Client: My target is holo-[acyl-carrier-protein] synthase, the bacterial enzyme that attaches the phosphopantetheine arm to acyl carrier protein. The binder is an antibody Fv.

Target sequence: MRLIMLNLGVDIVAIDRIQSILSSDKGLRFMKKIFSDQEIAESENKGDKSQYFSGRFAAKEAIKKALSSYDMSANHTFKSIQILNSSSGKPYVLSHSNQDINISISHDGNYAVAFCVIDK

Starting design: VH: QVQLEQSGAEVKKPGSSVKVSCKASGPNFKDSSISWVRQAPGQGLEWMGRIIALILWTNYAQKFQGRVTFTADKSTATSYMELRSLKSEDTAVYYCARQDELTDDIIMAVWGLGTTVTVSS VL: DIVMTQSPLSLPVIPGEPASISCRSSQSLLDSDGDNLLDWYLQKPGQSPQLLIYLASNRFSGVPDRFSGSGSGTDFTLTISRVEAEDVGVYYCLQSRQDTPYTFGGGTKLEIK

Modelled complex:
Amino acid sequence: MRLIMLNLGVDIVAIDRIQSILSSDKGLRFMKKIFSDQEIAESENKGDKSQYFSGRFAAKEAIKKALSSYDMSANHTFKSIQILNSSSGKPYVLSHSNQDINISISHDGNYAVAFCVIDK
Amino acid sequence: QVQLEQSGAEVKKPGSSVKVSCKASGPNFKDSSISWVRQAPGQGLEWMGRIIALILWTNYAQKFQGRVTFTADKSTATSYMELRSLKSEDTAVYYCARQDELTDDIIMAVWGLGTTVTVSS
Amino acid sequence: DIVMTQSPLSLPVIPGEPASISCRSSQSLLDSDGDNLLDWYLQKPGQSPQLLIYLASNRFSGVPDRFSGSGSGTDFTLTISRVEAEDVGVYYCLQSRQDTPYTFGGGTKLEIK
């Protein structure tokens, strides 16, 4: 008998919080620690950088929450969990392993929310 | 070994604009944050704002909001500060200062030599 | 804005003697990590400012060990254990706790008697 196992994660991020971090002396460290070079390069095409990075941060948090039920998050940095735009503009997770990680990101007002499903 | 090379002195009339350049020598300009600080003759230091060159993120002191623009060009490793609608009170030495790459708690570790801007009619 | 108050405004010293410069902030400079976001700079005559001390007590690379910083919260002190002629200039404290804007103290001019 075959079982299909799904792991879920969700996270919500205040965009004002990301703005505050970027404006602080820790902004450069935050950027270099959390985001990949490709994600940073992709942000150059975004009009609202705070919204972009807030959504990516929420997605990375959601993924880490979903991964924690397998005790795998200790081996993955935020930076290594890459979320990029496809040619259509849809975000996707750059695969690291056998796991198929699907995400959705939404913004409303001062909040970004991300939802993740991990399917083996 | 990071050094900051600033553009030369400028004399401006009231109401005009000035654009001061700050060129970083050495590697990793894209991984830097540049602050701008000014000092009027005989006065103390005044922080004007900061740019994170990596993502072109700017944060301006409220006093200068609307009059100042920071930009950066990664290909030439150069940051720019443009101050508009100049007044005689804007006569000052303008410094750029770079955040330390290793100890990023140090917001202004390496300083340029300064650019004298004189605003007179 | 966080107001930074330095004292004294002028500090004449005899070479070889100790000196102390005080900096007081209108608000606590402690962050959530327990770090005091207070830096000390020296501007020698005709020069750009140079960093001496960061996070209240850490000596920047290349700064002589006669310079030390102390204090926490709202009250900070820069101490020079034995003043040398090259230490002449204006000393500024800087708070980086609140970025709208970061603020300097008014300066303390150190002079040789």

Where does it sit?

Consultant: On a mostly helical site with a short loop at S24 and D25. The target offers hydrophobic residues there, including L22, L28, M31, I40 and F53, alongside the positive K26, R29 and K32. All structures and binding outcomes here are computational estimates, and none has been measured. Numbering is sequential along each chain and follows no antibody scheme. Each mutant is compared with the best design so far, the reference.

Client: Suppose heavy R50L were present. Would this be a poorer binder?

Consultant: Yes, it is predicted to be far poorer. Heavy R50, in CDR-H2, hydrogen-bonds to the backbone of target L22, S23 and S24. A leucine side chain cannot donate those bonds, which may be why the mutant has no reliably modelled placement. The starting design remains the reference.

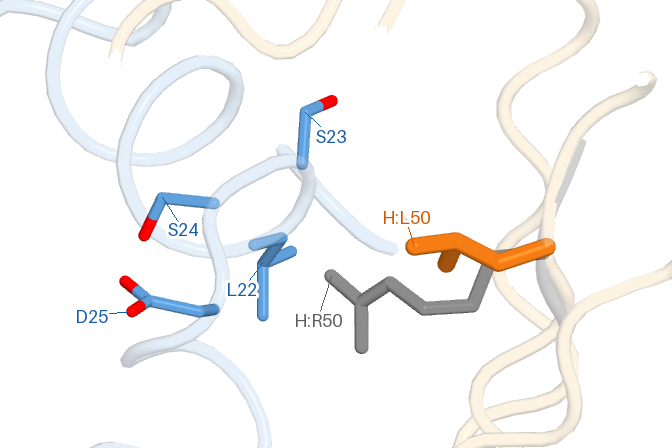
Heavy R50L is laid onto the earlier pose beside target L22, S23, S24 and D25, with the old side chain gray, the new one orange and target residues blue. Dashes in these pictures mark polar contacts in a single prediction; a bond that most other predictions lack is treated as absent in the text.

Client: Should I expect heavy I106L/light Y102K to leave binding intact, or change it?

Consultant: Expect a change for the better. In CDR-H3, heavy I106 has no consistent contact, whereas L106 rests against target D25 and L28. In CDR-L3, light Y102 only grazes the target, whereas K102 forms a salt bridge with D25. Heavy R50 also pairs with D25. Charge pairing and added packing could both help, so neither swap gets sole credit. Both enter the reference.

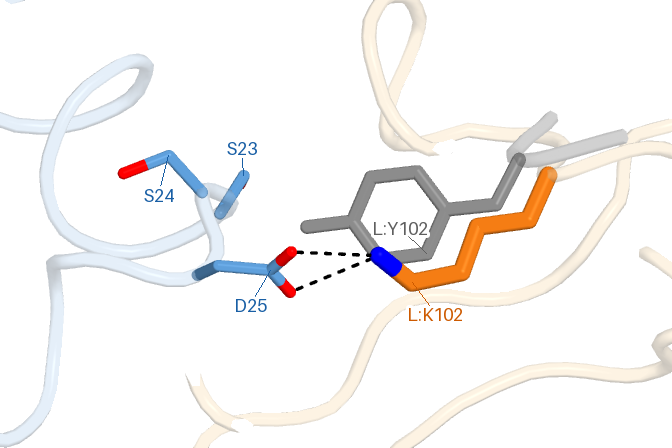
Light Y102K is shown with target S23, S24 and D25.

Client: If I introduce heavy R50V, what happens to binding?

Consultant: Predicted binding decreases sharply. Valine can replace neither arginine's bonds to the backbone of target S23 and S24 nor its salt bridge with D25, and no dependable pose emerges. As with leucine, this suggests the loop needs a long hydrogen-bond donor facing it. Heavy R50 stays.

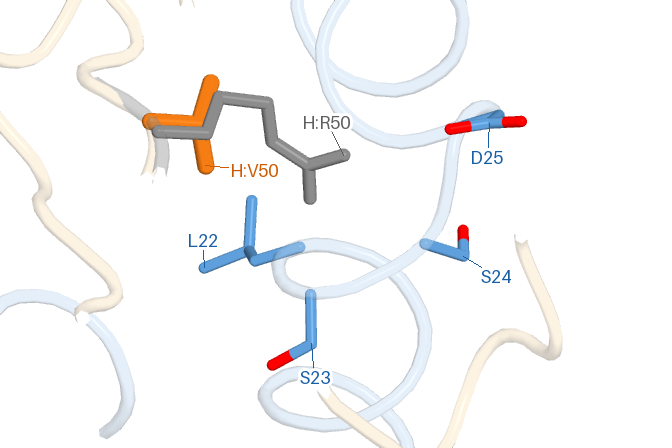
Heavy R50V is shown with target L22, S23, S24 and D25.

Client: Suppose heavy D31S were present. Would binding be poorer?

Consultant: Yes, much poorer in the prediction. Heavy D31, in CDR-H1, lies against target K32, while serine only brushes L28 and K32. Hydrogen bonds from heavy W57 and N59 to target S23 also disappear. A negative charge beside that lysine plausibly helps seat the heavy chain. The reference keeps the aspartate.

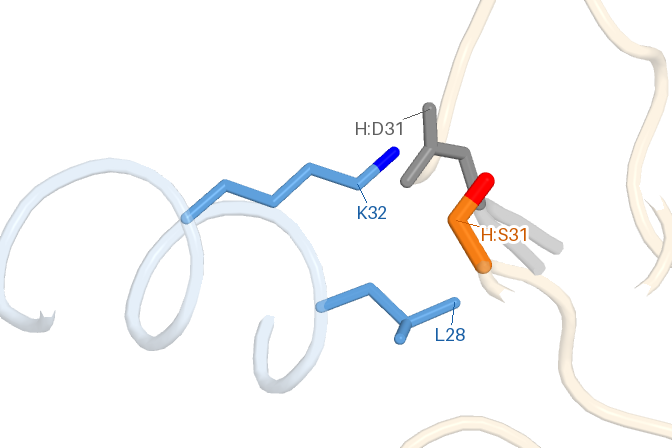
Heavy D31S is shown with target L28 and K32.

Client: Would heavy I55V leave binding intact, or change it?

Consultant: It changes computed binding greatly for the worse. Heavy I55, in CDR-H2, nestles among target L22, M31, I40 and F53. Valine, one carbon smaller, keeps only M31 and F53, and heavy I52 loses its hold on target G27 and L28. Valine probably underfills this hydrophobic patch, and the swap is dropped.

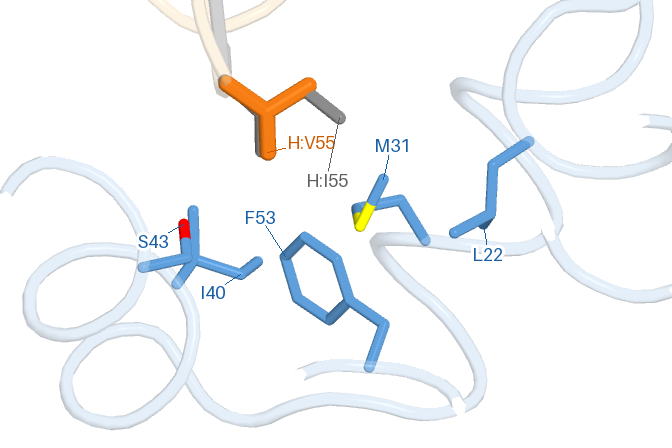
Heavy I55V is shown with target L22, M31, I40, S43 and F53.

Client: What happens if I introduce heavy I55F/light K102N?

Consultant: Binding is predicted to decrease. Heavy F55 keeps target L22, M31 and F53 but trades I40 for K49, while neighbouring heavy L54 comes off target L28. Light N102 offers target D25 a hydrogen bond in place of the salt bridge. The bulky ring, the lost charge or both could be responsible. Neither swap is kept.

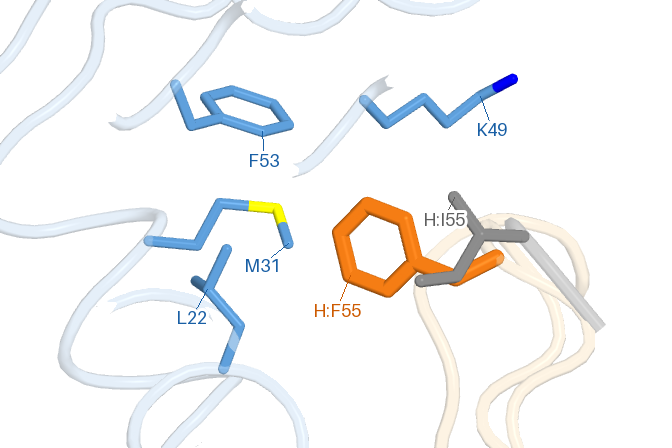
Heavy I55F is shown with target L22, M31, K49 and F53, with the old binder laid onto the new pose.

Client: Suppose the binder carried heavy D31Y/L54G. Would it be poorer?

Consultant: Yes, it is expected to be far poorer. In the reference, heavy D31 meets target K32, and heavy L54 covers target L28 and I40. The mutant cannot be placed with confidence, so its contacts are unknown. Losing an acid and a hydrophobic side chain may each cost something, but their shares cannot be separated. The reference stands.

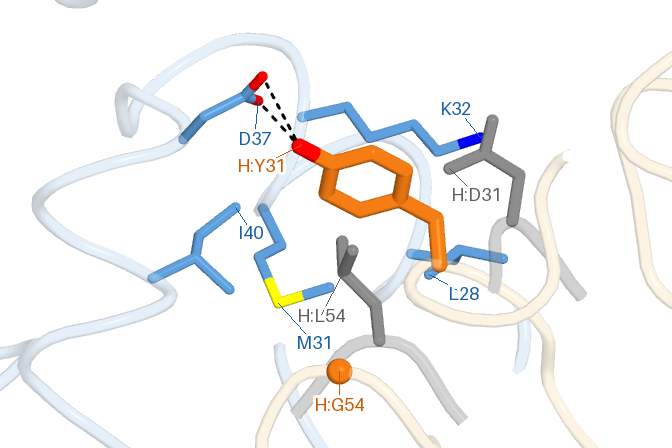
Heavy D31Y/L54G is shown with target L28, M31, K32, D37 and I40.

Client: Should I expect heavy S32R to change binding?

Consultant: Yes, expect a large change for the worse. Heavy S32, in CDR-H1, scarcely reaches target L28. Arginine brings a positive charge close to target K32, and several CDR-H2 contacts are lost. Repulsion is a likely cause, perhaps along with bulk. Serine stays.

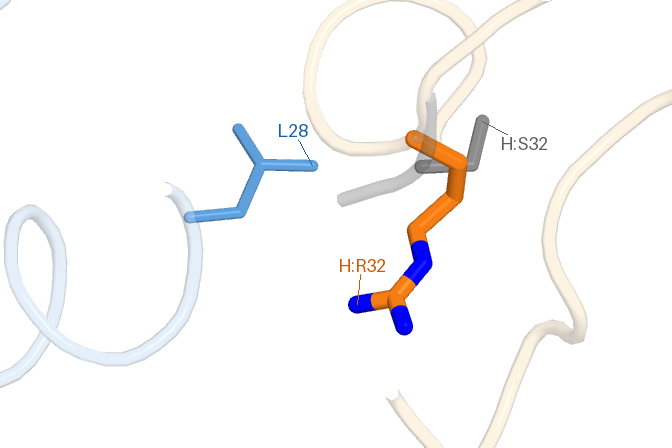
Heavy S32R is shown with target L28.

Client: If I introduce heavy I52V/light D33S, what happens?

Consultant: Modelled binding falls steeply. Heavy I52 sits against target G27 and L28, and light D33, in CDR-L1, forms a salt bridge with target K26. The mutant yields no trustworthy pose. Shorter hydrophobic reach, the missing charge or both might explain that, and neither swap carries forward.

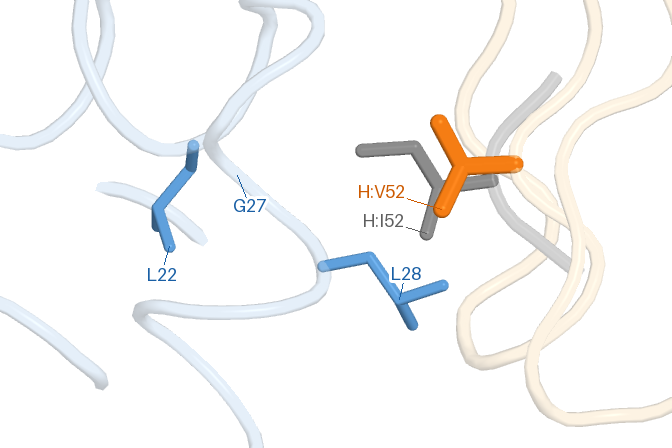
Heavy I52V is shown with target L22, G27 and L28.

Client: Suppose heavy W57L were present. Would that make a poorer binder?

Consultant: Yes, a far poorer one by prediction. Heavy W57, in CDR-H2, spreads across target Q19, L22, K49 and S50 and hydrogen-bonds to S23. Leucine retains only L22. Hydrophobicity alone seems insufficient without the broad ring and its NH donor, so tryptophan stays.

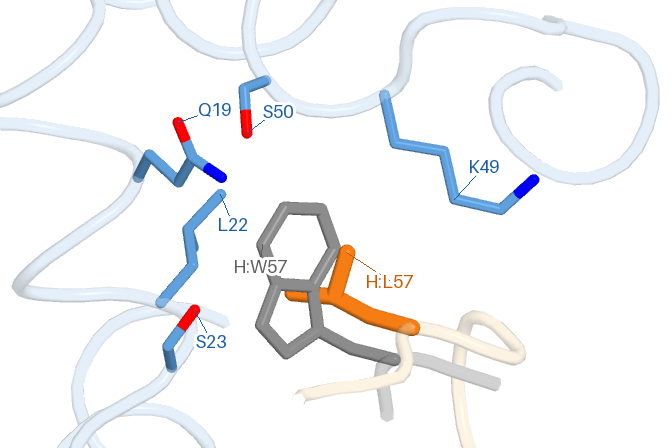
Heavy W57L is shown with target Q19, L22, S23, K49 and S50.

Client: Would light D99E leave binding intact, or change it?

Consultant: It leaves predicted binding about intact. Light D99, in CDR-L3, touches target S24 and lies near the similarly negative D25. Glutamate keeps the S24 contact and avoids that close approach, but it is still an acid beside this loop. The reference is unchanged.

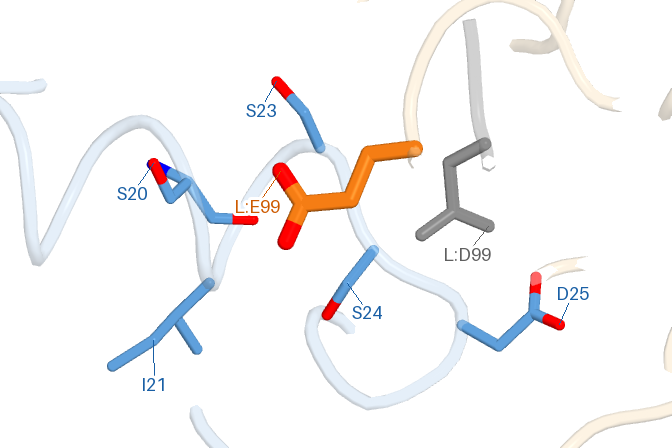
Light D99E is shown with target S20, I21, S23, S24 and D25.

Client: What happens with heavy D104N/L106N?

Consultant: Computed binding stays roughly put. Heavy N104 gives up the salt bridge with target R29, but heavy D105 picks up that partner. Heavy N106 loses target L28, yet stays against D25 and hydrogen-bonds to its backbone. CDR-H3 appears able to compensate, though the reference takes neither swap.

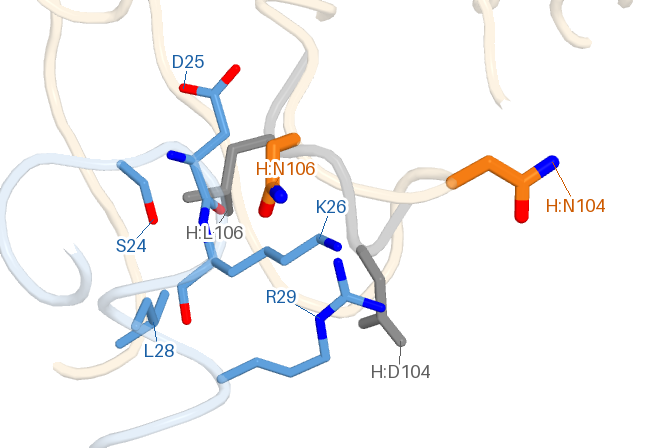
Heavy D104N/L106N is shown with target S24, D25, K26, L28 and R29.

Client: Suppose light D99N were present. Would this be a poorer binder?

Consultant: No, it is predicted to be a better one. Asparagine only skims target S23, S24 and D25, but removes the negative charge near D25. Heavy L106 gains a backbone hydrogen bond with that residue, and light D31 a salt bridge with target K26. Since glutamate brings no gain, removing the charge may matter more than moving it. Light N99 joins the reference, although heavy I52 now sits more loosely on the target.

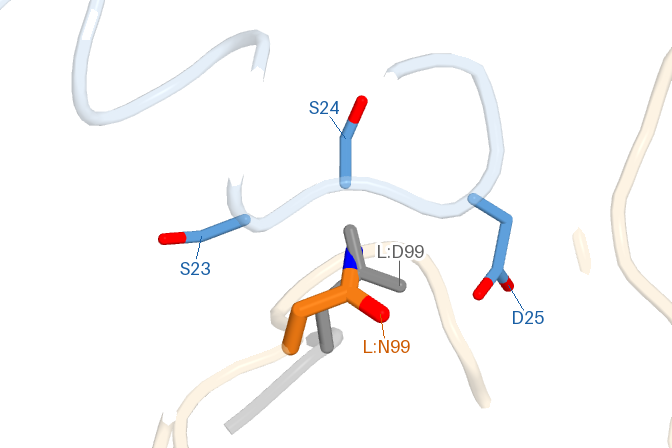
Light D99N is shown with target S23, S24 and D25.

Client: Should I expect heavy I52L to leave binding intact, or change it?

Consultant: Expect it to change for the better. Heavy I52 makes only glancing contact with target L22 and L28, whereas leucine settles against L28. Heavy R50 loses its salt bridge with target D25, but regains the L22 backbone bond and presses against S23. Leucine has the same size and branches farther out, so shape probably explains the gain. This mutant becomes the reference.

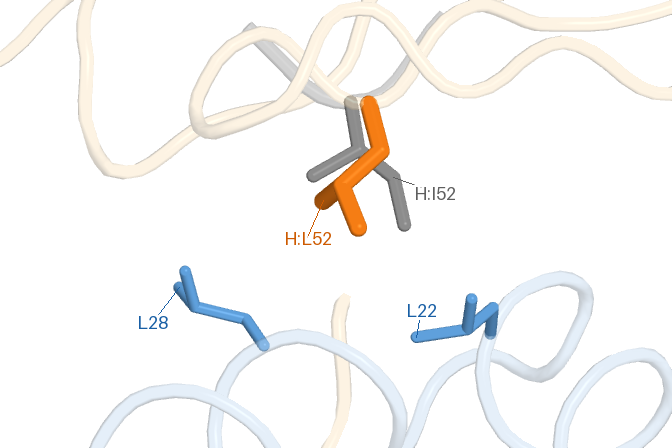
Heavy I52L is shown with target L22 and L28.

Client: If I introduce heavy D105Y/light Q98P, what happens to binding?

Consultant: Predicted binding stays about where it is. Heavy Y105 still lies against target K26, with a hydrogen bond replacing the salt bridge. Light Q98 has no stable contact, and proline hardly reaches target S24. The modest local changes may explain the tolerance. Neither swap is adopted.

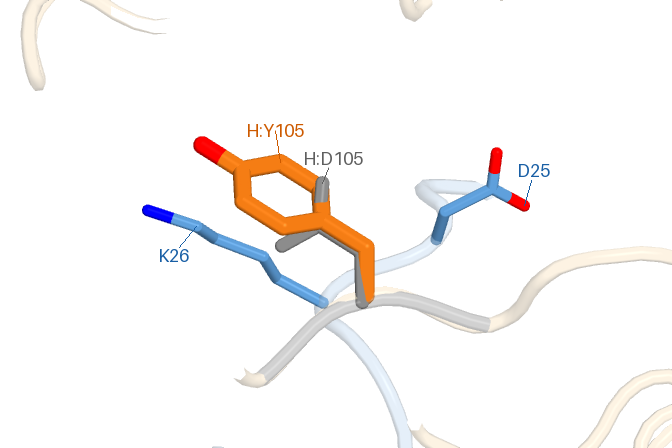
Heavy D105Y is shown with target D25 and K26.

Client: Which design is best overall?

Consultant: The one carrying heavy I52L/I106L and light D99N/Y102K. It is predicted to bind far better than the start, and its interface is modelled with confidence.

Final design: VH: QVQLEQSGAEVKKPGSSVKVSCKASGPNFKDSSISWVRQAPGQGLEWMGRILALILWTNYAQKFQGRVTFTADKSTATSYMELRSLKSEDTAVYYCARQDELTDDLIMAVWGLGTTVTVSS VL: DIVMTQSPLSLPVIPGEPASISCRSSQSLLDSDGDNLLDWYLQKPGQSPQLLIYLASNRFSGVPDRFSGSGSGTDFTLTISRVEAEDVGVYYCLQSRQNTPKTFGGGTKLEIK

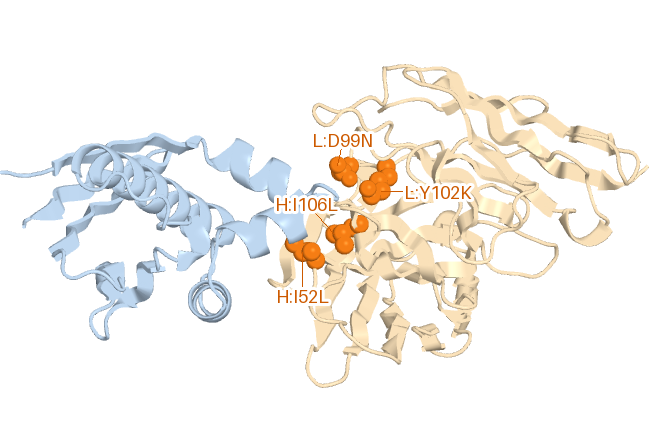
The whole final complex is shown with the target pale blue, the binder pale orange and the side chains that differ from the start as orange spheres.

Client: So what does this target want from a binder?

Consultant: The predictions favor a closely fitted CDR-H2. Heavy R50 donates hydrogen bonds to the backbone of target L22 through S24, heavy I55 fits against target L22, M31 and F53, and heavy W57 supplies a broad ring and a bond to target S23. Leucines at heavy 52 and 54 cover target L28, though the evidence for 54 comes only from a paired swap.

They also favor matching the target's charges. Its K32 suits an acid at heavy 31, and its K26 is met by light D31, D33 and D35. Near target D25, the preference is for neutral asparagine at light 99 and probably lysine at light 102, whose gain comes together with heavy L106. Heavy 104 to 106 and light 98 look more forgiving in the combinations tried.

For predicted binding, avoid aliphatic replacements for heavy R50, smaller side chains at heavy 55 or 57, loss of the acid at heavy 31, and like charges beside target D25 or K32.